Interviewer: The target is bacterial translation initiation factor IF-1: MHFGLGPAPARADRGSSRRRTNDAIVLEGTVTESLPNAMFRVELENGHFVLAHISGKMRMHYIRILPGDRVQVEVTPYDLQRGRITYRYK

The starting minibinder is: SRVEEIIRLIKRFIRMAAGRGPGEDLEIADLYYEILKRLRELSRREKRELIRRLEEMIEELRRDPKLVHYVPLIKKFIKVLRQ

Computed backbone of the complex, before any changes:
């Protein structure tokens, strides 16, 4: 099988234009642990873990993340073991 | 072989990531973690074989402008195999 994944890139101009330049995979999870250097361990809904920083926007708005918080995490398809917390659910 | 199966999963992952629609994020993440699990299950001999195959894959990816940005992903898998 060729690597050339034959399909025309689905990035071709679908209705999600605001996400076209963003390769982010958006996942939901629960913070299980606060770690040094503003890092958090997040258990995803599929049971796997991601090591994440809070986003700059959340820092600017003084959002505090605690164990037990439900969060949205952005990861890239190039490194899904690390991500960025972009939203805290309430 | 376990090595061939992992290569098929990696190719599937790249194909899905490159062409993903909005509802596929969890499925892509699940596939990524399945690949990691299988990397850890390989014997030392299988790991060496897979590393060689992944180095070949890197060269193929570098020659395709649509796929070259997946080279870091493959390098990360090689790093996992060497741990």
């Amino acid at each position: 099988m060729h690597f050339g994944l034959g399909p025309a890139p689905a990035r071709a101009d679908r209705g999600s234009s605001r996400r076209r330049t963003n390769d982010a995979i958006v996942l939901e999870g629960t913070v299980t642990e606060s770690l040094p250097n503003a890092m958090f361990r997040v258990e995803l809904e599929n049971g796997h873990f991601v090591l994440a920083h809070i986003s700059g926007k959340m820092r600017m708005h003084y959002i505090r993340i605690l164990p037990g918080d439900r969060v949205q995490v952005e990861v890239t398809p190039y490194d899904l073991q690390r991500g960025r917390i972009t939203y805290r659910y309430k | 072989s376990r090595v061939e199966e992992i290569i098929r999963l990696i190719k599937r992952f790249i194909r899905m990531a490159a062409g993903r629609g909005p509802g596929e994020d969890l499925e892509i993440a699940d596939l990524y973690y399945e690949i990691l699990k299988r990397l850890r299950e390989l014997s030392r001999r299988e790991k060496r074989e897979l590393i060689r195959r992944l180095e070949e894959m890197i060269e193929e990816l570098r020659r395709d402008p649509k796929l070259v940005h997946y080279v870091p992903l493959i390098k990360k898998f090689i790093k996992v195999l060497r741990q």

Designer: Nothing here is measured in a lab; structures and outcomes alike are computed predictions.

Interviewer: The first design changes binder alanine 29 to valine, tyrosine 33 to phenylalanine and histidine 69 to arginine. The originals touch target Leu27, His48 and Tyr78 respectively, and Tyr33 hydrogen-bonds to target Leu80's backbone. What happens?

Designer: The set is predicted to be neutral, so the start remains our reference, the best design so far. Arg69 gains a salt bridge to target Asp23, perhaps offsetting the lost hydrogen bond and binder Leu26's lost contact with target Asn46.

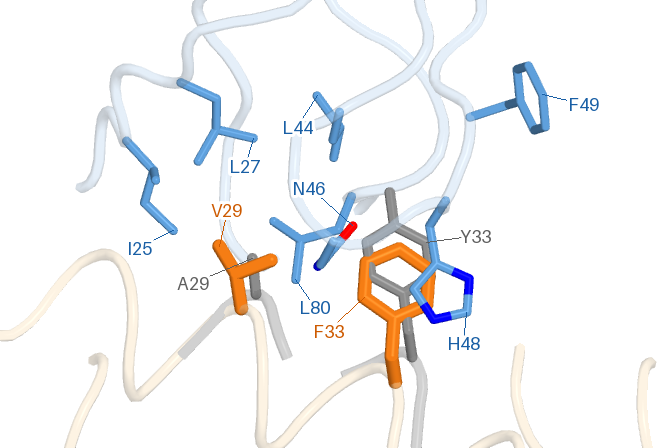
Tyrosine 33 to phenylalanine and alanine 29 to valine near target Leu27 and His48, with old side chains gray, new ones orange and target residues blue. Throughout, dashed lines are the polar contacts of just the one model drawn; only those that persist from model to model count as bonds in the text.

Interviewer: What about arginine 20 to alanine, tyrosine 32 to glutamate and lysine 66 to glutamine?

Designer: Binder Arg20 hydrogen-bonds to the target backbone at Asp23 and Ala24, Tyr32 meets target Leu80, and Lys66 has no steady partner. The changes are predicted to be deleterious, leaving no reliable placement. Lost hydrogen bonds or a charge beside leucine could be responsible.

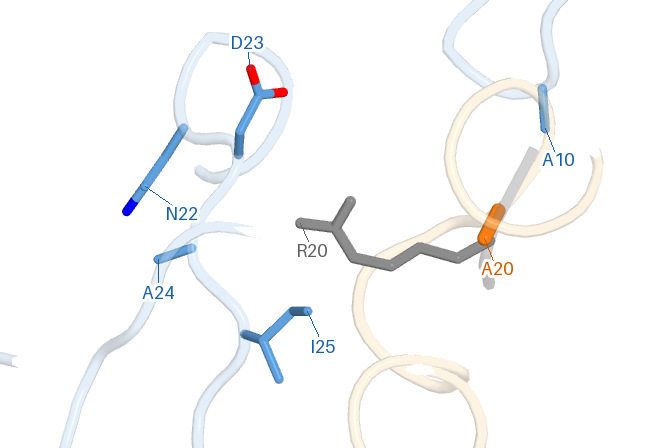
Arginine 20 to alanine, overlaid on the reference pose near target Asp23 and Ala24.

Interviewer: And phenylalanine 13 to tyrosine with tyrosine 32 to valine?

Designer: Both originals touch target Leu80, and Phe13 also meets target Pro77. This pair is predicted to be deleterious. The binder's position becomes uncertain, possibly through disturbed packing around that leucine.

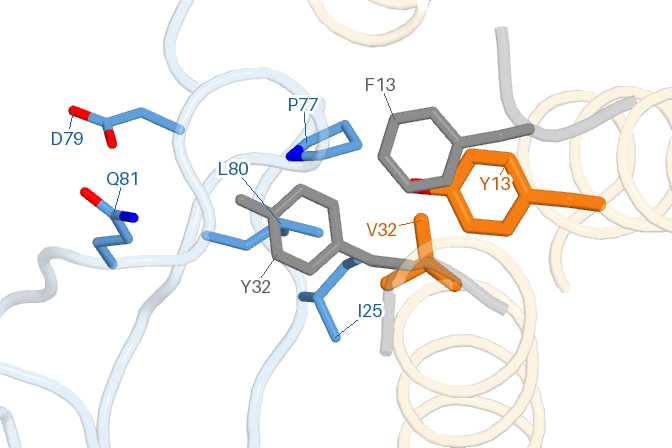
Phenylalanine 13 to tyrosine and tyrosine 32 to valine beside target Pro77 and Leu80.

Interviewer: Next come aspartate 25 to asparagine, tyrosine 33 to phenylalanine and tyrosine 70 to phenylalanine.

Designer: Asp25 touches target Ile25 and hydrogen-bonds to target Val26's backbone; the tyrosines meet target His48, Leu80 and Tyr78. Predicted to be beneficial, this becomes the reference. Asn25 keeps the bond, Phe33 touches target His48 and Gln81, and Phe70 meets target Pro77. Shedding a charge and two hydroxyls may suit this partly hydrophobic surface.

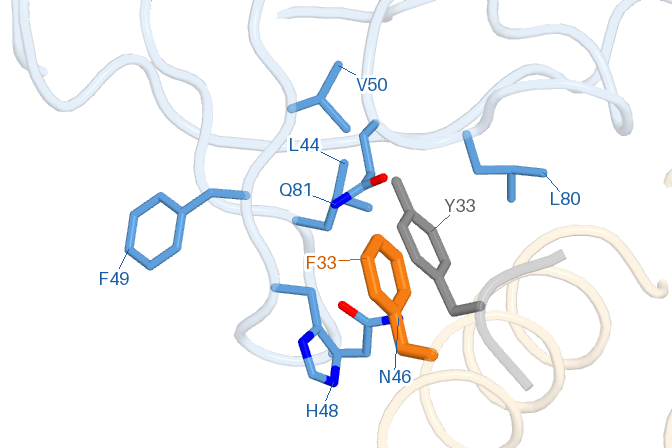
Tyrosine 33 to phenylalanine near target His48, Leu80 and Gln81.

Interviewer: How do alanine 18 to tryptophan, alanine 29 to tyrosine and phenylalanine 33 to tyrosine fare?

Designer: Ala18 has no regular partner, Ala29 rests against target Leu27, and Phe33 against target His48 and Gln81. The combination is predicted to be deleterious. No dependable arrangement emerges; large rings replacing alanines may crowd the interface.

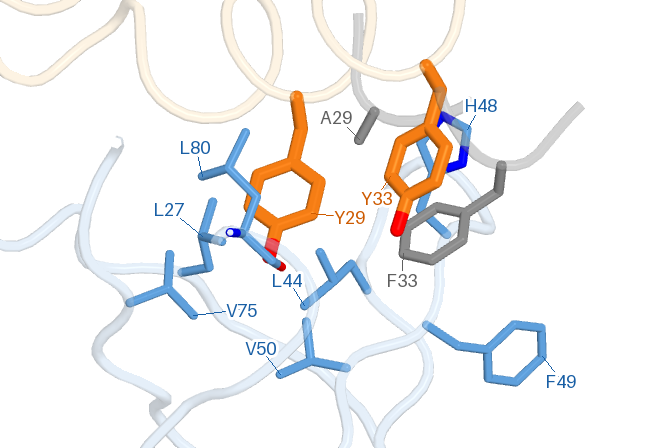
Alanine 29 to tyrosine and phenylalanine 33 to tyrosine near target Leu27 and His48.

Interviewer: Consider asparagine 25 to leucine, phenylalanine 33 to histidine and histidine 69 to asparagine.

Designer: Their target partners include Val26, His48 and Tyr78, respectively. This design is predicted to be strongly deleterious, with no clear docking. Leucine's side chain cannot hydrogen-bond to the target backbone, which may contribute.

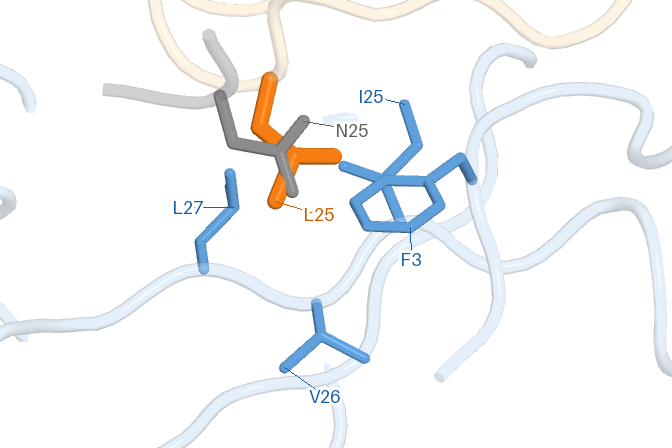
Asparagine 25 to leucine beside target Ile25 and Val26.

Interviewer: What of alanine 18 to arginine, aspartate 30 to alanine and lysine 76 to arginine?

Designer: Ala18 lacks steady contacts, Asp30 hydrogen-bonds to target Asn46, and Lys76 forms a salt bridge with target Asp79. The effect is predicted to be deleterious. Arg76 keeps the bridge, Arg18 grazes target Leu5 and Ala8, and Ala30 only brushes Asn46, so the missing hydrogen bond is a plausible cause.

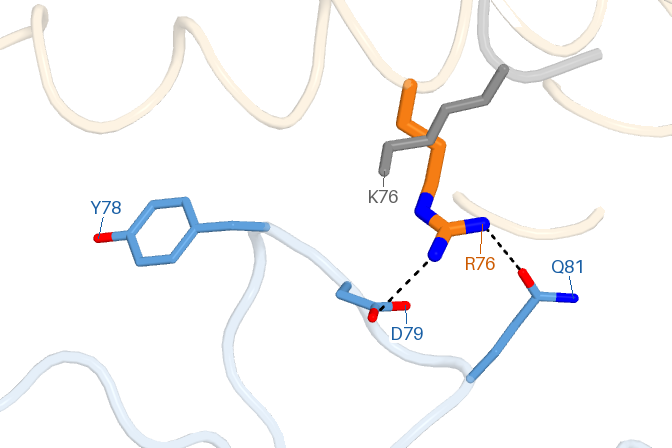
Lysine 76 to arginine near target Asp79 and Gln81.

Interviewer: And asparagine 25 to methionine, aspartate 30 to glutamine and histidine 69 to valine?

Designer: The first two hydrogen-bond to target Val26 and Asn46, while His69 lies against target Tyr78. Replacing them is predicted to be strongly deleterious. The complex is unresolved, perhaps because both bonds need short polar side chains.

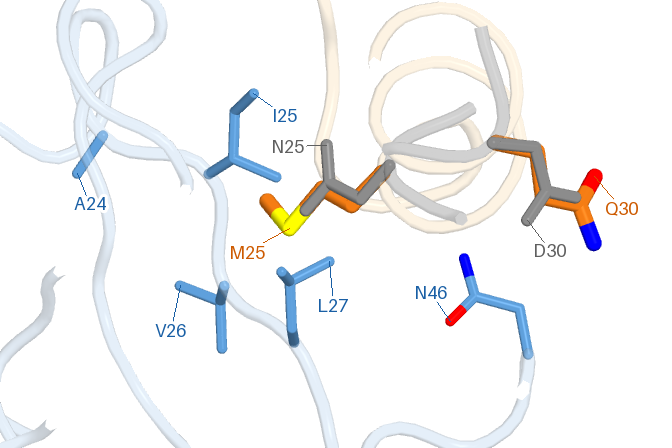
Asparagine 25 to methionine and aspartate 30 to glutamine near target Val26 and Asn46.

Interviewer: How about aspartate 30 to serine, phenylalanine 33 to glutamine and proline 65 to methionine?

Designer: Asp30 engages target Asn46, Phe33 meets target His48 and Gln81, and loop residue Pro65 has no stable contact. These changes are predicted to be strongly deleterious. Without a trustworthy placement, lost aromatic packing is only a possible explanation.

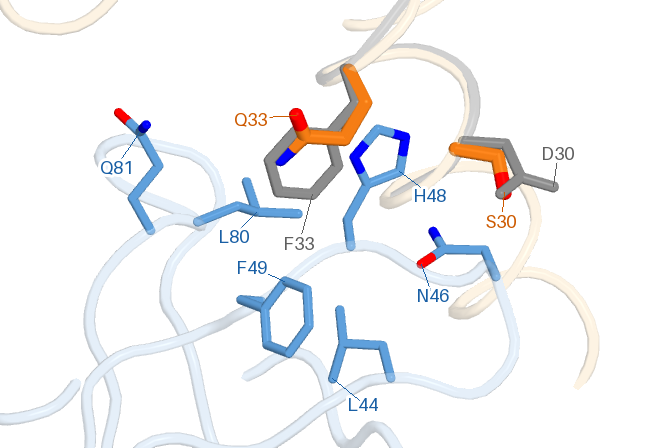
Phenylalanine 33 to glutamine and aspartate 30 to serine, overlaid on the reference pose near target Asn46 and His48.

Interviewer: Take asparagine 25 to leucine, leucine 26 to isoleucine and phenylalanine 70 to tyrosine.

Designer: Asn25 contacts target Ile25 and Val26, Leu26 meets target Glu45 and Asn46, and Phe70 touches target Pro77. The result is predicted to be strongly deleterious. The binder finds no convincing position, and losing Asn25's hydrogen bond is again a suspect.

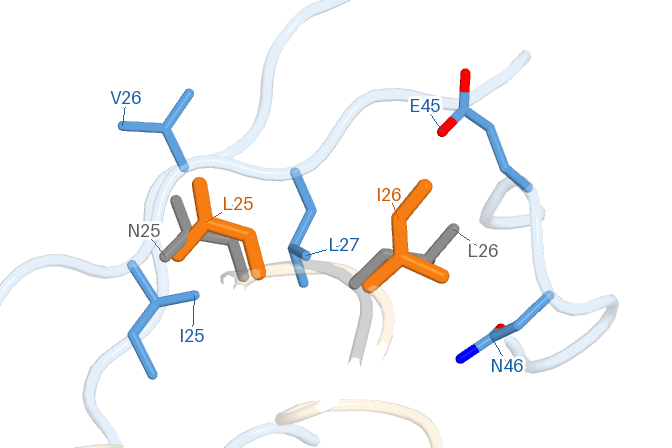
Asparagine 25 to leucine and leucine 26 to isoleucine, overlaid on the reference pose near target Val26 and Glu45.

Interviewer: What about asparagine 25 to tryptophan with aspartate 30 to glutamine?

Designer: Changing these partners of target Val26 and Asn46 is predicted to be strongly deleterious. The docking is uncertain; the larger replacements probably fit poorly where short side chains make hydrogen bonds.

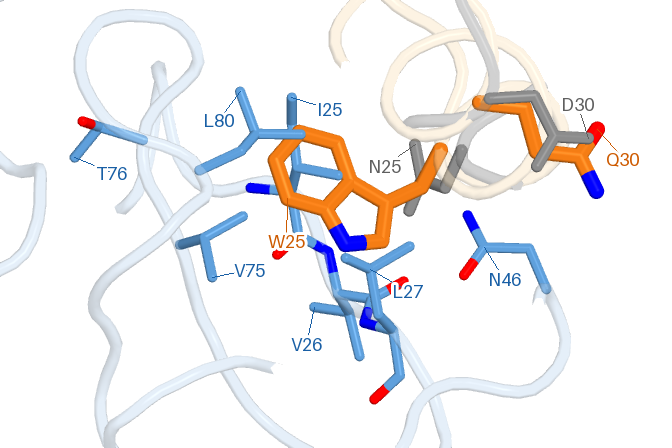
Asparagine 25 to tryptophan and aspartate 30 to glutamine, overlaid on the reference pose near target Val26 and Asn46.

Interviewer: And aspartate 30 to asparagine with tyrosine 32 to phenylalanine?

Designer: The originals contact target Asn46 and Leu80. This pair is predicted to be neutral, so the reference stays. Asn30 retains the hydrogen bond and Phe32 touches target Leu80 and Gln81, suggesting that neither the charge nor the hydroxyl is essential.

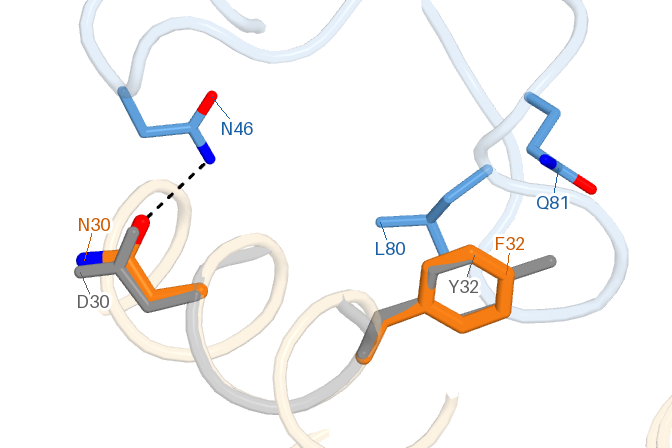
Tyrosine 32 to phenylalanine and aspartate 30 to asparagine near target Asn46 and Leu80, with the old binder overlaid on the new pose.

Interviewer: What follows from leucine 26 to methionine and histidine 69 to arginine?

Designer: Leu26 touches target Glu45 and Asn46, and His69 touches target Tyr78. The design is predicted to be beneficial and becomes the reference. Met26 reaches target Leu27 and Asn46. Arg69 hydrogen-bonds to Tyr78 and forms a salt bridge with target Asp23, despite target Arg20 nearby. That bridge also appears in the neutral first design, so any benefit may depend on the accompanying changes.

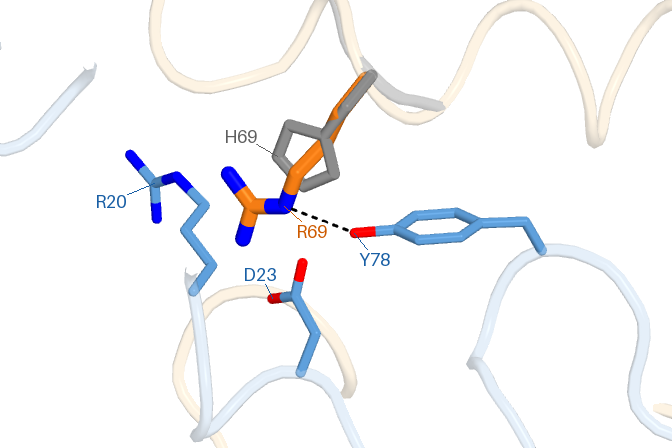
Histidine 69 to arginine near target Arg20, Asp23 and Tyr78, with the old binder overlaid on the new pose.

Interviewer: How about asparagine 25 to aspartate with aspartate 30 to serine?

Designer: The originals hydrogen-bond to target Val26 and Asn46. The swap is predicted to be deleterious. Both bonds persist, so the contacts do not explain it.

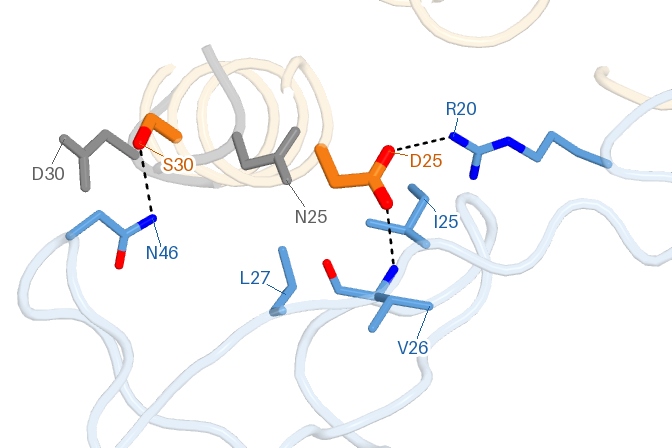
Asparagine 25 to aspartate and aspartate 30 to serine beside target Val26 and Asn46.

Interviewer: Consider isoleucine 7 to valine, phenylalanine 13 to aspartate and phenylalanine 70 to isoleucine.

Designer: Ile7 has no steady partner, while the two rings cover target Pro77, Tyr78 and Leu80. This is predicted to be strongly deleterious. No replacement holds a contact and the binder shifts: its Pro72 meets Tyr78, but Arg69 and Lys76 lose their packing against target Tyr78 and Asp79. The rings probably help seat it on this loop.

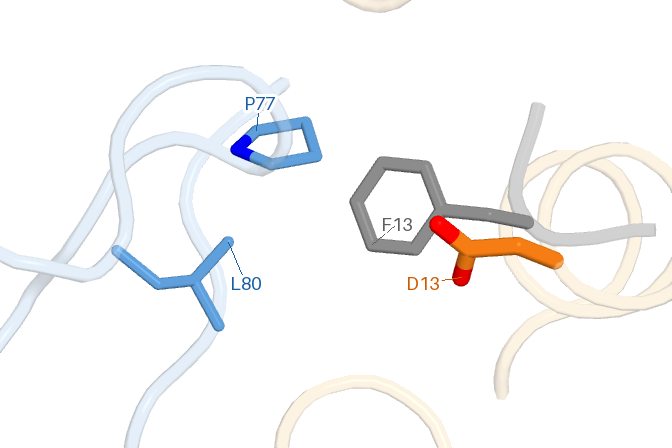
Phenylalanine 13 to aspartate near target Pro77 and Leu80.

Interviewer: What of phenylalanine 13 to histidine, lysine 66 to glutamate and proline 72 to lysine?

Designer: Only Phe13 has steady contacts, with target Pro77 and Leu80. The trio is predicted to be beneficial and becomes the reference. His13 hydrogen-bonds to Pro77's backbone, Glu66 touches target Arg11 and forms a salt bridge with target Arg19, and Lys72 lies against target Tyr78. Binder Ile28, Phe33 and Glu60 also gain contacts. Better polar pairing may help, though no change is isolated.

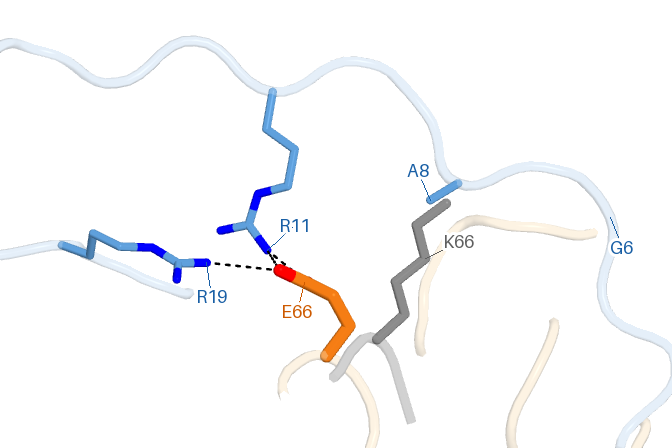
Lysine 66 to glutamate near target Arg11 and Arg19.

Interviewer: And lysine 11 to glutamate, tyrosine 32 to phenylalanine and lysine 76 to proline?

Designer: Lys11 touches target Phe3, Tyr32 meets target Asp79 and Leu80, and Lys76 bonds with target Asp79 and Gln81. The outcome is predicted to be strongly deleterious, with no reliable complex. Proline cannot keep the salt bridge and may distort the fourth helix.

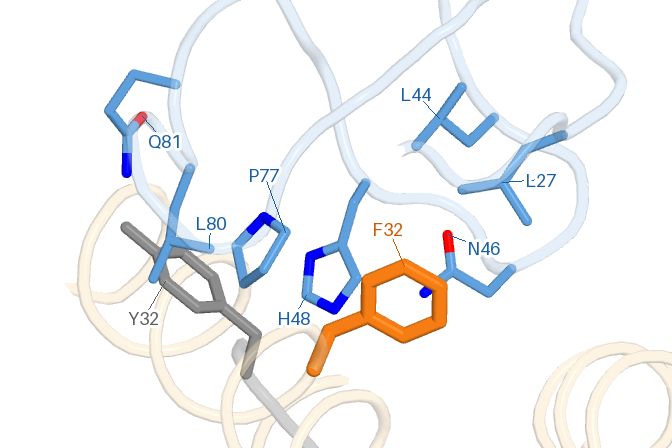
Tyrosine 32 to phenylalanine near target Leu80 and Gln81.

Interviewer: Which design is best overall?

Designer: The one carrying His13, Asn25, Met26, Phe33, Glu66, Arg69, Phe70 and Lys72 is predicted to be far better than the start, with a confidently modelled interface: SRVEEIIRLIKRHIRMAAGRGPGENMEIADLYFEILKRLRELSRREKRELIRRLEEMIEELRRDPELVRFVKLIKKFIKVLRQ

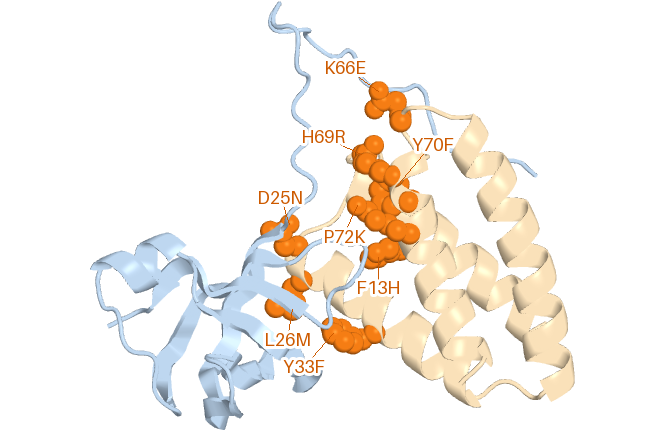
The whole final complex, with the target pale blue, the binder pale orange and changed side chains as orange spheres.

Interviewer: What does this target want from a binder?

Designer: On the binder's second helix, the predictions favor short hydrogen-bonding side chains: asparagine at 25 for target Val26's backbone, and aspartate or asparagine at 30 for target Asn46. They also favor methionine at 26 and a small residue at 29 against target Leu27, with aromatic rings at 32 and 33 against target Leu80 and His48.

The target loop from Pro77 to Gln81 is best matched by rings at binder positions 13 and 70, with Lys72 and Leu73 alongside. Complementary charges surround these contacts: binder Glu66 with target Arg19, binder Arg69 with target Asp23, and binder Lys76 with target Asp79.

The predictions disfavor binders with hydrophobic residues at 25, glutamine at 30, bulky rings at 18 and 29, lost interface rings or proline at 76. Every design combines changes, so each single-position preference remains an inference.